The target, a GAF domain-containing protein from Bacillaceae: MTISTDLASIHILSSVYQSNNISEICLKTVKTLCEKVDYINWAGIYLHENEETRLHASAGDGENMQSQLAFPIKNRNEEIGVLVVKSRQWIVFDVTDVSTLETVAFELGELCT

The starting design, an 82-residue minibinder: QSAEEIFEKAKEAMREFARELGNARVRVFEENNPERPALIFVLTTDNGARLFYVDSDGVVFDKETGRYYSSVEELLEELRSQ

A model of the two together, with the target as the first chain:
């Protein structure tokens, strides 16, 4: 179990109660992932606006990446964005990472009501 | 032969295996590294969740055990024997 990912999710979720600004929450989310999870070297949140997808918030250094995961951010069963994480390490993510990041993406989608 | 065909066969085999178990679920993620495309399968059973990587050549890596399999079918033979 990668306890740092679980700890990062706790920090992210707690910041929700301190802000009504989705942009601030997105920025804190990507910064926390990169700061607390040592193998997450870049994280970004893309939001869909009409027919365009734009990078809304990011943290980390995007060079020399070997792996990445993408998690849809959904509101009312509609994909409104994507949470992307990247690592310089190949085959680094485990089942706990996947479950935790899915939960973070789910909670981000619930906030965009 | 193609990566796309290999990935689709892997998805079919894993989903069929989950249906054979009757109480299992398979989730599929796509690793979007253009130099090393791969699928990530998360198989959840009553005994917990397992994660496997499948690359574009069909080689499987079991992250928990560190073992490689030459194909999803070889992995499934191992899982059925357990």
């Amino acid at each position: 179990m990668t306890i740092s990912t679980d700890l990062a999710s706790i920090h992210i979720l707690s910041s929700v109660y301190q802000s009504n600004n989705i942009s601030e929450i997105c920025l804190k989310t990507v910064k926390t992932l990169c700061e607390k999870v040592d193998y997450i070297n870049w994280a970004g949140i893309y939001l869909h606006e009409n027919e365009e997808t734009r990078l809304h918030a990011s943290a980390g250094d995007g060079e020399n990446m070997q792996s990445q995961l993408a998690f849809p951010i959904k509101n009312r069963n509609e994909e409104i964005g994507v949470l992307v994480v990247k690592s310089r390490q190949w085959i680094v993510f485990d089942v706990t990472d996947v479950s935790t990041l899915e939960t973070v993406a789910f909670e981000l989608g619930e906030l965009c009501t | 032969q193609s990566a796309e065909e290999i990935f689709e066969k892997a998805k079919e085999a894993m989903r069929e295996f989950a249906r054979e178990l009757g109480n299992a679920r398979v989730r599929v993620f796509e690793e979007n590294n253009p130099e090393r495309p791969a699928l990530i399968f998360v198989l959840t059973t009553d005994n917990g969740a397992r994660l496997f990587y499948v690359d574009s050549d069909g080689v499987v890596f079991d992250k928990e055990t560190g073992r490689y399999y030459s194909s999803v079918e070889e992995l499934l033979e191992e899982l059925r024997s357990q």

The site on the target combines a strand from Q66 to F71, loop residues M65 and W90 to D94, and helical residues V95, V98 and E102. The starting design has no reliably predicted placement against it. All structures and binding effects here come from calculation, and none has been measured.

Each variant edits the current lead, the best binder so far, and its edits carry forward only if it takes that place.

## Variant 1: E31D/R36F

E31D/R36F is predicted to bind more weakly than the start. It shortens an acidic side chain on the binder's first strand and replaces a charged loop residue with an aromatic one. Neither design docks convincingly, so contacts cannot explain the drop.

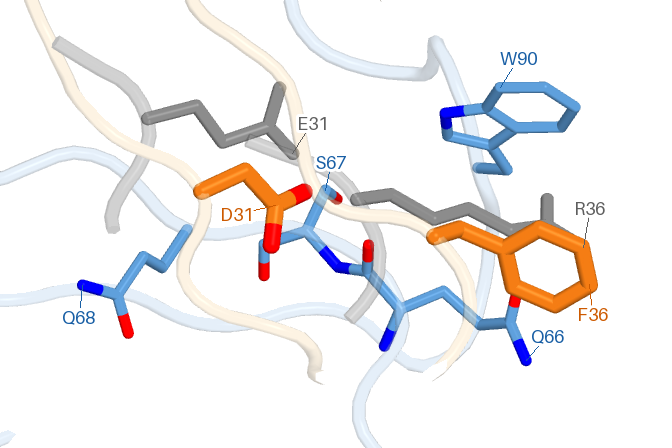
E31D/R36F, with old side chains in gray, new ones in orange and target Q66, S67, Q68 and W90 in blue. Throughout, dashed lines are the polar contacts of just the one model drawn; the discussion ignores those that don't recur across predictions.

## Variant 2: N33V/Y53S

N33V/Y53S underperforms in silico. A binder loop loses an amide capable of hydrogen bonding, and the third strand loses a large ring. With the placement still uncertain, neither loss can be tied to the result.

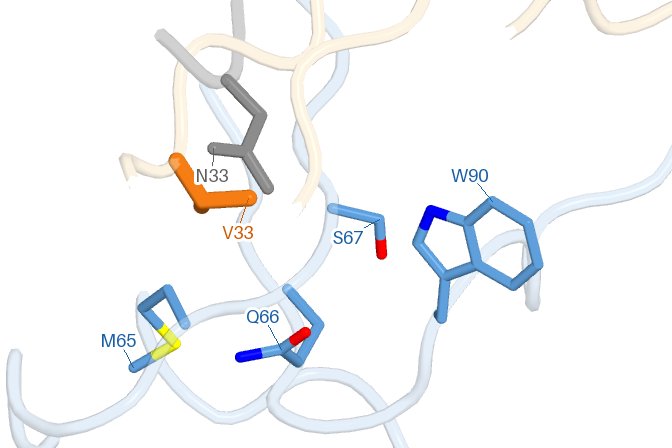
N33V beside target M65, Q66, S67 and W90.

## Variant 3: R36V/K63W

R36V/K63W is disfavored by the calculation. Both edits exchange a flexible, positively charged loop residue for a hydrophobic one, and again there is no dependable interface to inspect.

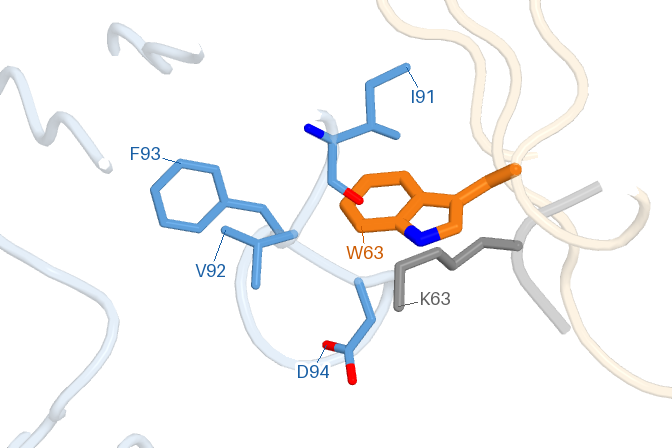
K63W with target I91, V92, F93 and D94.

## Variant 4: F61L

F61L leaves predicted affinity about the same. The leucine, on the binder's fourth strand, only grazes target I91, while the original phenylalanine had no trustworthy placement for comparison. The start remains the current lead.

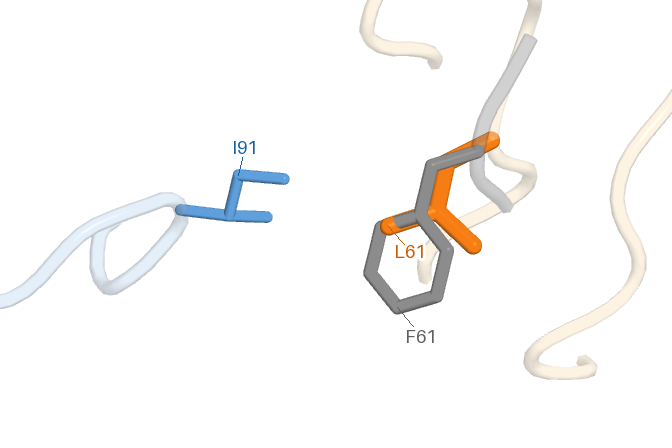
F61L next to target I91.

## Variant 5: E31T/V42I

E31T/V42I comes out behind in the prediction. The first strand loses a negative charge and the second gains a little hydrophobic bulk. The binding geometry is unresolved, leaving the cause open.

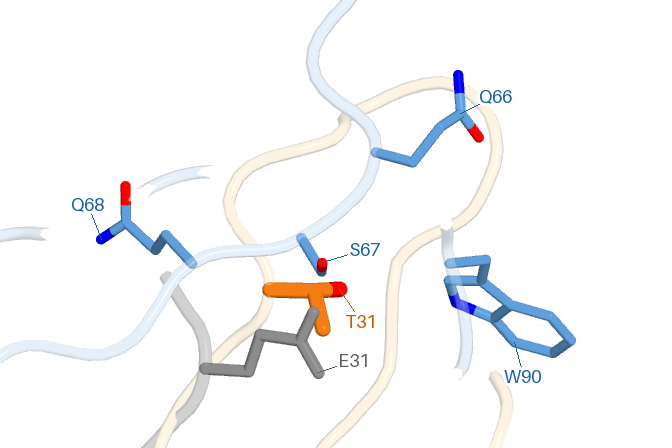
E31T with target Q66, S67, Q68 and W90.

## Variant 6: E31D

E31D alone is predicted to bind more tightly and becomes the current lead. The binder now has a defined placement, with its D31 resting against target S67 and Q68 and hydrogen bonding to the latter's backbone.

Aspartate keeps glutamate's charge but is one carbon shorter, which may put the carboxylate at a better distance from the target strand. The result also points to R36F as the liability in variant 1.

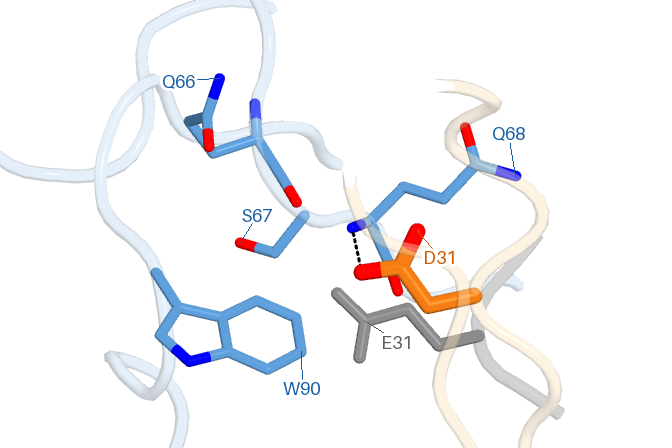
E31D with target Q66, S67, Q68 and W90.

## Variant 7: R36Y/Y53I/F61W

Predicted affinity is far lower with R36Y/Y53I/F61W. In the current lead, binder R36 lies against target W90, and binder Y53 and F61 both meet target I91. The tyrosine also hydrogen bonds to the backbone of target V92 and F93, which an isoleucine side chain cannot do. The variant loses its clear placement, plausibly because all three edits disturb the hold on the same target loop.

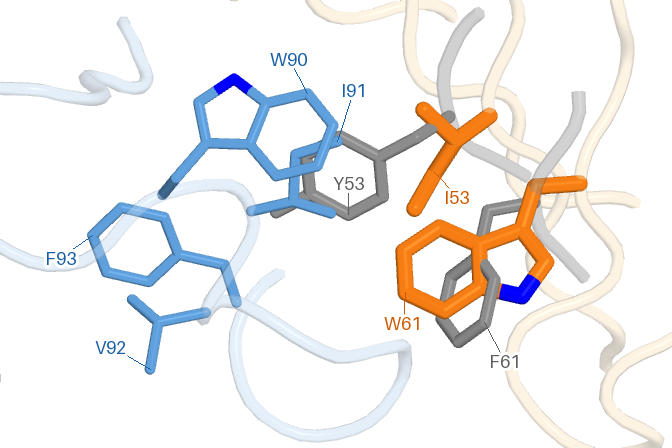
Y53I/F61W near target W90, I91, V92 and F93.

## Variant 8: F29Y/E30Y/N32G

F29Y/E30Y/N32G outperforms in silico, and all three edits carry forward. On the binder's first strand, F29 sat against target L69, F71 and V98. Tyrosine keeps the latter two contacts and adds packing and a hydrogen bond with target E102. A ring tipped with a hydroxyl seems well suited to a hydrophobic patch bordered by an acid.

Binder Y30 brushes target Q68 and L69, where the glutamate made no lasting contact. In the adjoining loop, G32 replaces a faint touch on target Q68 with a hydrogen bond between backbones. Elsewhere, binder N33 and Y53 lose bonds to the backbone of target M65 and V92 respectively, and binder A38 leaves target W90. No single edit can be credited with the net gain.

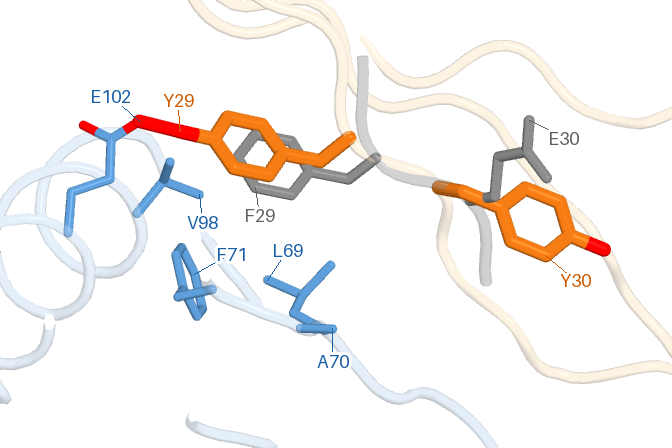
F29Y/E30Y with target L69, A70, F71, V98 and E102.

## Variant 9: D31E/I40A/F61L

The calculation disfavors D31E/I40A/F61L. The longer E31 touches target S67 and L69 but loses the bond to the backbone of target Q68. On the second strand, I40A gives up packing with target L69, while F61L loosens contact with target I91. Binder A38 does regain target W90. Given variant 6, the return to glutamate is the likeliest cause.

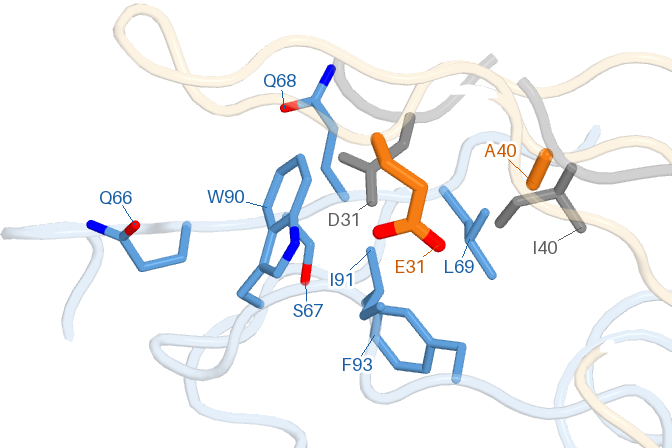
D31E/I40A among target residues including S67, Q68, L69 and W90.

## Variant 10: L51E/Y53F/F61Y

L51E/Y53F/F61Y falls far behind in the prediction. Binder L51, on the third strand, lay against target D94 and V95, so glutamate there could repel the acid while covering the valine poorly. Y53F removes the hydroxyl that presumably bonded to the backbone of target F93, and F61Y adds a polar group to a ring that met target I91. Any of these could contribute, and the variant has no reliable placement to tell them apart.

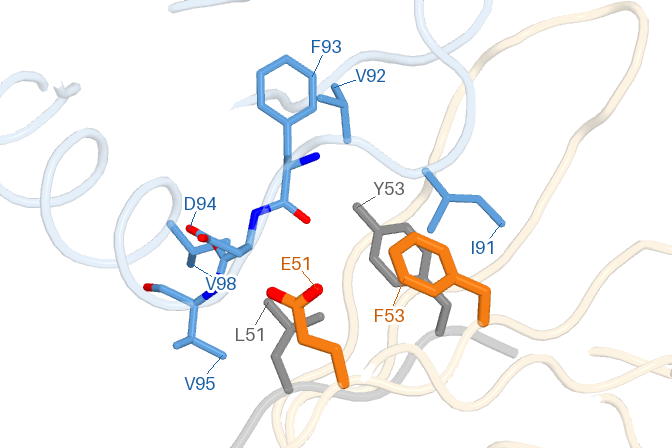
L51E/Y53F with target I91 through V95 and V98.

## Variant 11: R27K/I40A

R27K/I40A is predicted to bind much more tightly and takes over as the current lead. On the first strand, lysine keeps arginine's salt bridge to target E102, though with less packing. Alanine at binder position 40 again gives up target L69.

These local losses do not explain so large a gain, but other contacts move. Binder D31 shifts its packing from target S67 to target L69, binder D55 meets target W90, and binder K63 bonds to the backbone of target V92. A smaller residue 40 may let the surfaces settle differently, though it did not rescue variant 9 and is not tested alone.

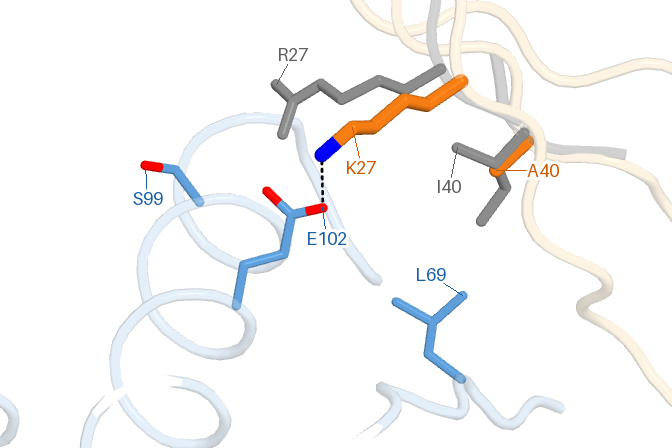
R27K/I40A with target L69, S99 and E102.

## Variant 12: K27R/R50I

K27R/R50I comes out about level in the prediction and is not kept. Either positive residue at position 27 pairs with target E102, and position 50, on the third strand, only skims target V95 before and after. A new hydrogen bond from binder D31 to target S67 brings no evident net benefit.

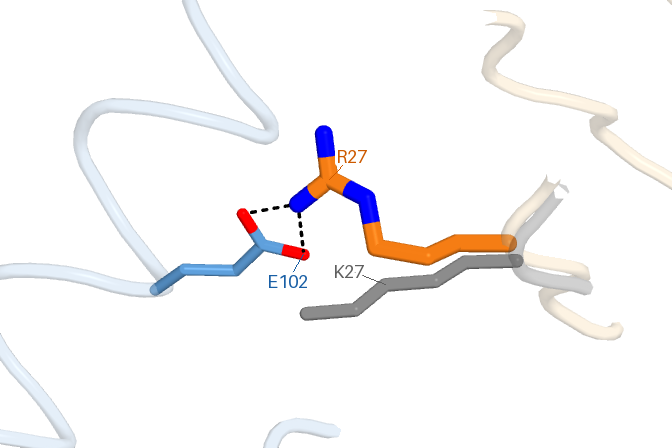
K27R beside target E102.

## Variant 13: Y29F/D46S/K63S

Y29F/D46S/K63S underperforms by a wide margin in silico, with no dependable docking. Y29F removes the hydroxyl that bonded to target E102. Binder K63 reached from its loop to bond with the backbone of target I91 and V92 and lie against target D94, and serine is probably too short to do so. Both are stronger suspects than the edit to loop residue D46, which had no persistent target contact.

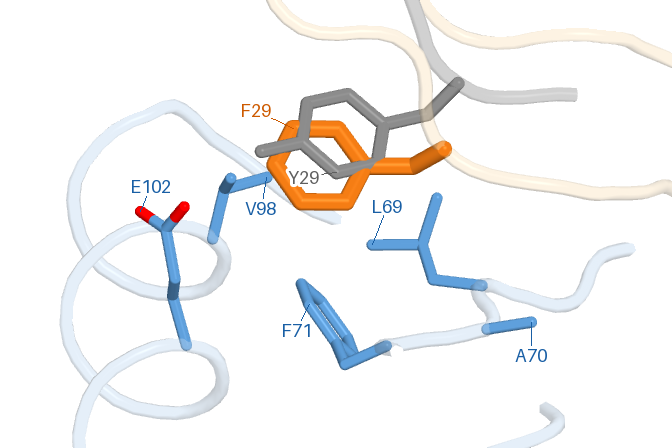
Y29F with target L69, A70, F71, V98 and E102.

## Variant 14: R36K/K63E

R36K/K63E is strongly disfavored by the calculation, and the placement becomes uncertain. K63E puts a negative charge where lysine met target D94 and donated hydrogen bonds to the nearby backbone, making it the likelier problem. R36K preserves charge, but could still upset that residue's packing and backbone hydrogen bond with target W90.

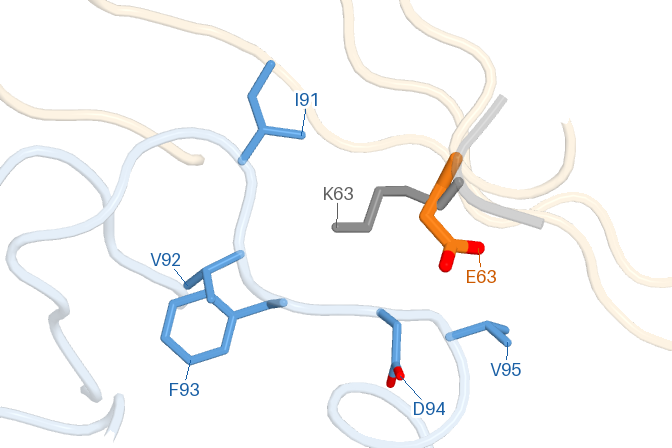
K63E near target I91 through V95.

## Variant 15: Y53W/F61T/K63I

With Y53W/F61T/K63I, predicted affinity is lower. Binder W53 and T61 both still meet target I91, and the tryptophan preserves the bond to the backbone of target F93. Binder I63 covers target I91, V92 and D94 but lacks lysine's hydrogen bonds, suggesting that packing alone is an incomplete substitute. New bonds from binder D31 and G32 to target S67 and Q68 do not make up the difference.

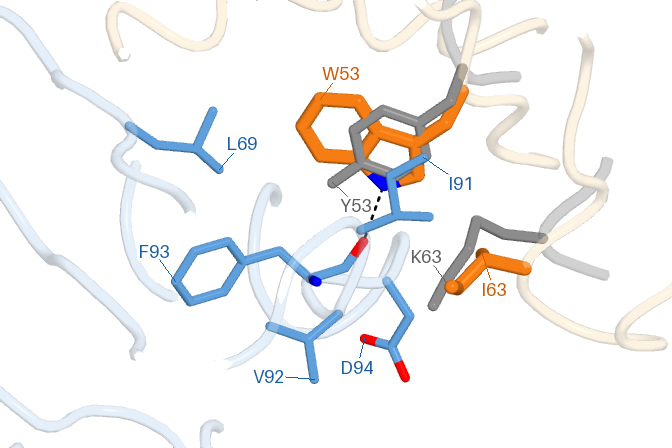
Y53W/K63I with target L69 and I91 through D94.

## Variant 16: A49M/L51A

A49M/L51A is predicted to bind far more weakly. On the third strand, M49 reaches target V95 and S99, where alanine hardly met the valine, and binder V42 gains contact with target V98. But L51A reduces close packing against target D94 and V95 to a glancing touch on the latter. The likely lesson is that bulk added nearby cannot replace a well-placed leucine, although the methionine could carry its own cost.

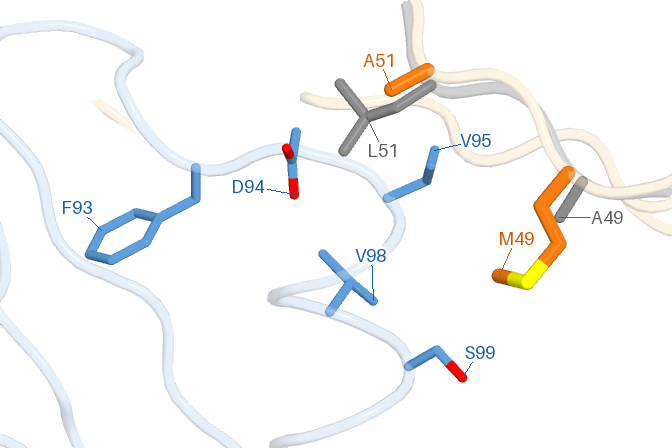
A49M/L51A with target F93, D94, V95, V98 and S99.

## Variant 17: D46K

D46K performs about the same in silico, so the current lead stays. Neither side chain at this loop position engages the target consistently, which probably explains why even a charge reversal is tolerated.

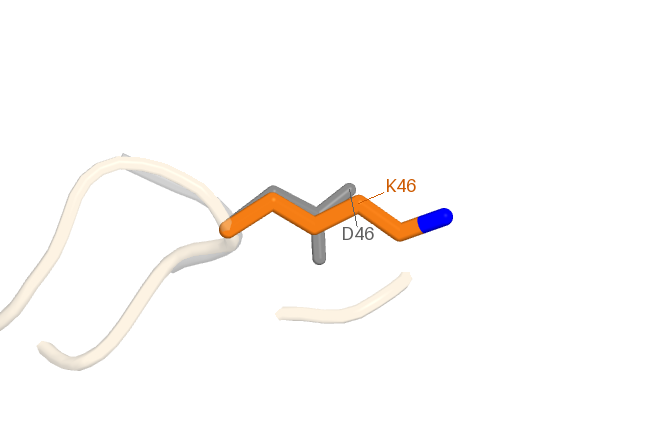
D46K, with no target residue near enough to show.

## Variant 18: K27R/F61L

K27R/F61L comes out ahead in the prediction and is kept. Arginine maintains the salt bridge to target E102, leucine touches target I91 more lightly than phenylalanine did, and binder D31 gains a hydrogen bond to target S67. That bond also appeared in variant 12 without a gain, and F61L alone was neutral in the starting design, so the contacts leave this improvement unexplained.

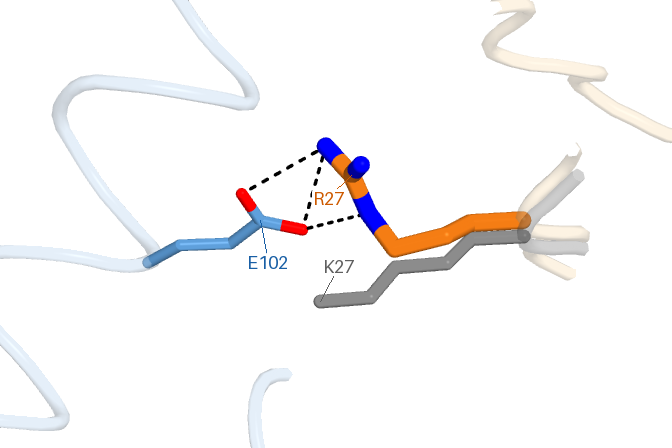
K27R with target E102.

## The resulting design

The best design overall is variant 18: QSAEEIFEKAKEAMREFARELGNARVRVYYDGNPERPALAFVLTTDNGARLFYVDSDGVVLDKETGRYYSSVEELLEELRSQ

It carries F29Y/E30Y/E31D/N32G/I40A/F61L, with position 27 back at its original arginine. Its predicted affinity is far higher than the start's, and its interface is modelled with confidence.

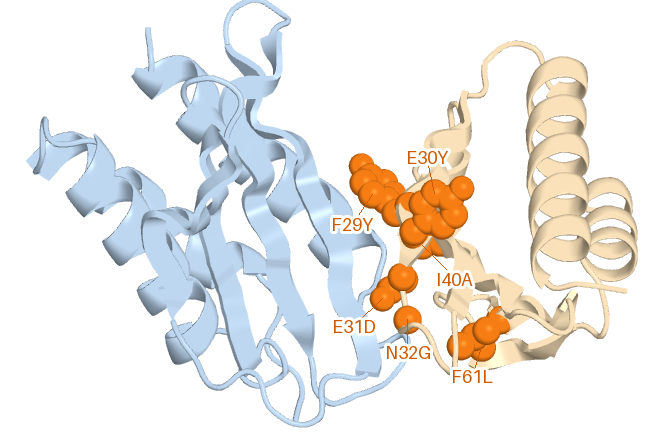
The whole final complex, with the target in pale blue, the binder in pale orange and side chains that differ from the start as orange spheres.

## What this target wants

Along the binder's first strand, the predictions favor arginine or lysine at 27 to pair with target E102, and tyrosine at 29 to bond to the same acid while covering target L69, F71 and V98. Aspartate at 31, bonding to target S67 and Q68, has the cleanest support because it helps as a lone edit. Binder N33 extends this polar contact to target Q66.

Around the target's loop and the adjoining helix, they favor leucine at binder position 51 against target D94 and V95, an aromatic hydrogen bond donor at 53 for the backbone of target F93, and lysine at 63 for target I91 and D94. Binder R36 and D55 lie against target W90, and binder V42 meets target V98. Alanine at 40 and leucine at 61 appear in both gains and losses, so their value seems to depend on context.

The predictions argue against lengthening the binder's acid at 31, placing an aromatic ring at 36, removing hydrogen bond donors at 29, 53 or 63, shrinking 51, or putting negative charge at 51 or 63 near target D94. Most of these cautions are inferred from combined edits, so they are less certain for any one position.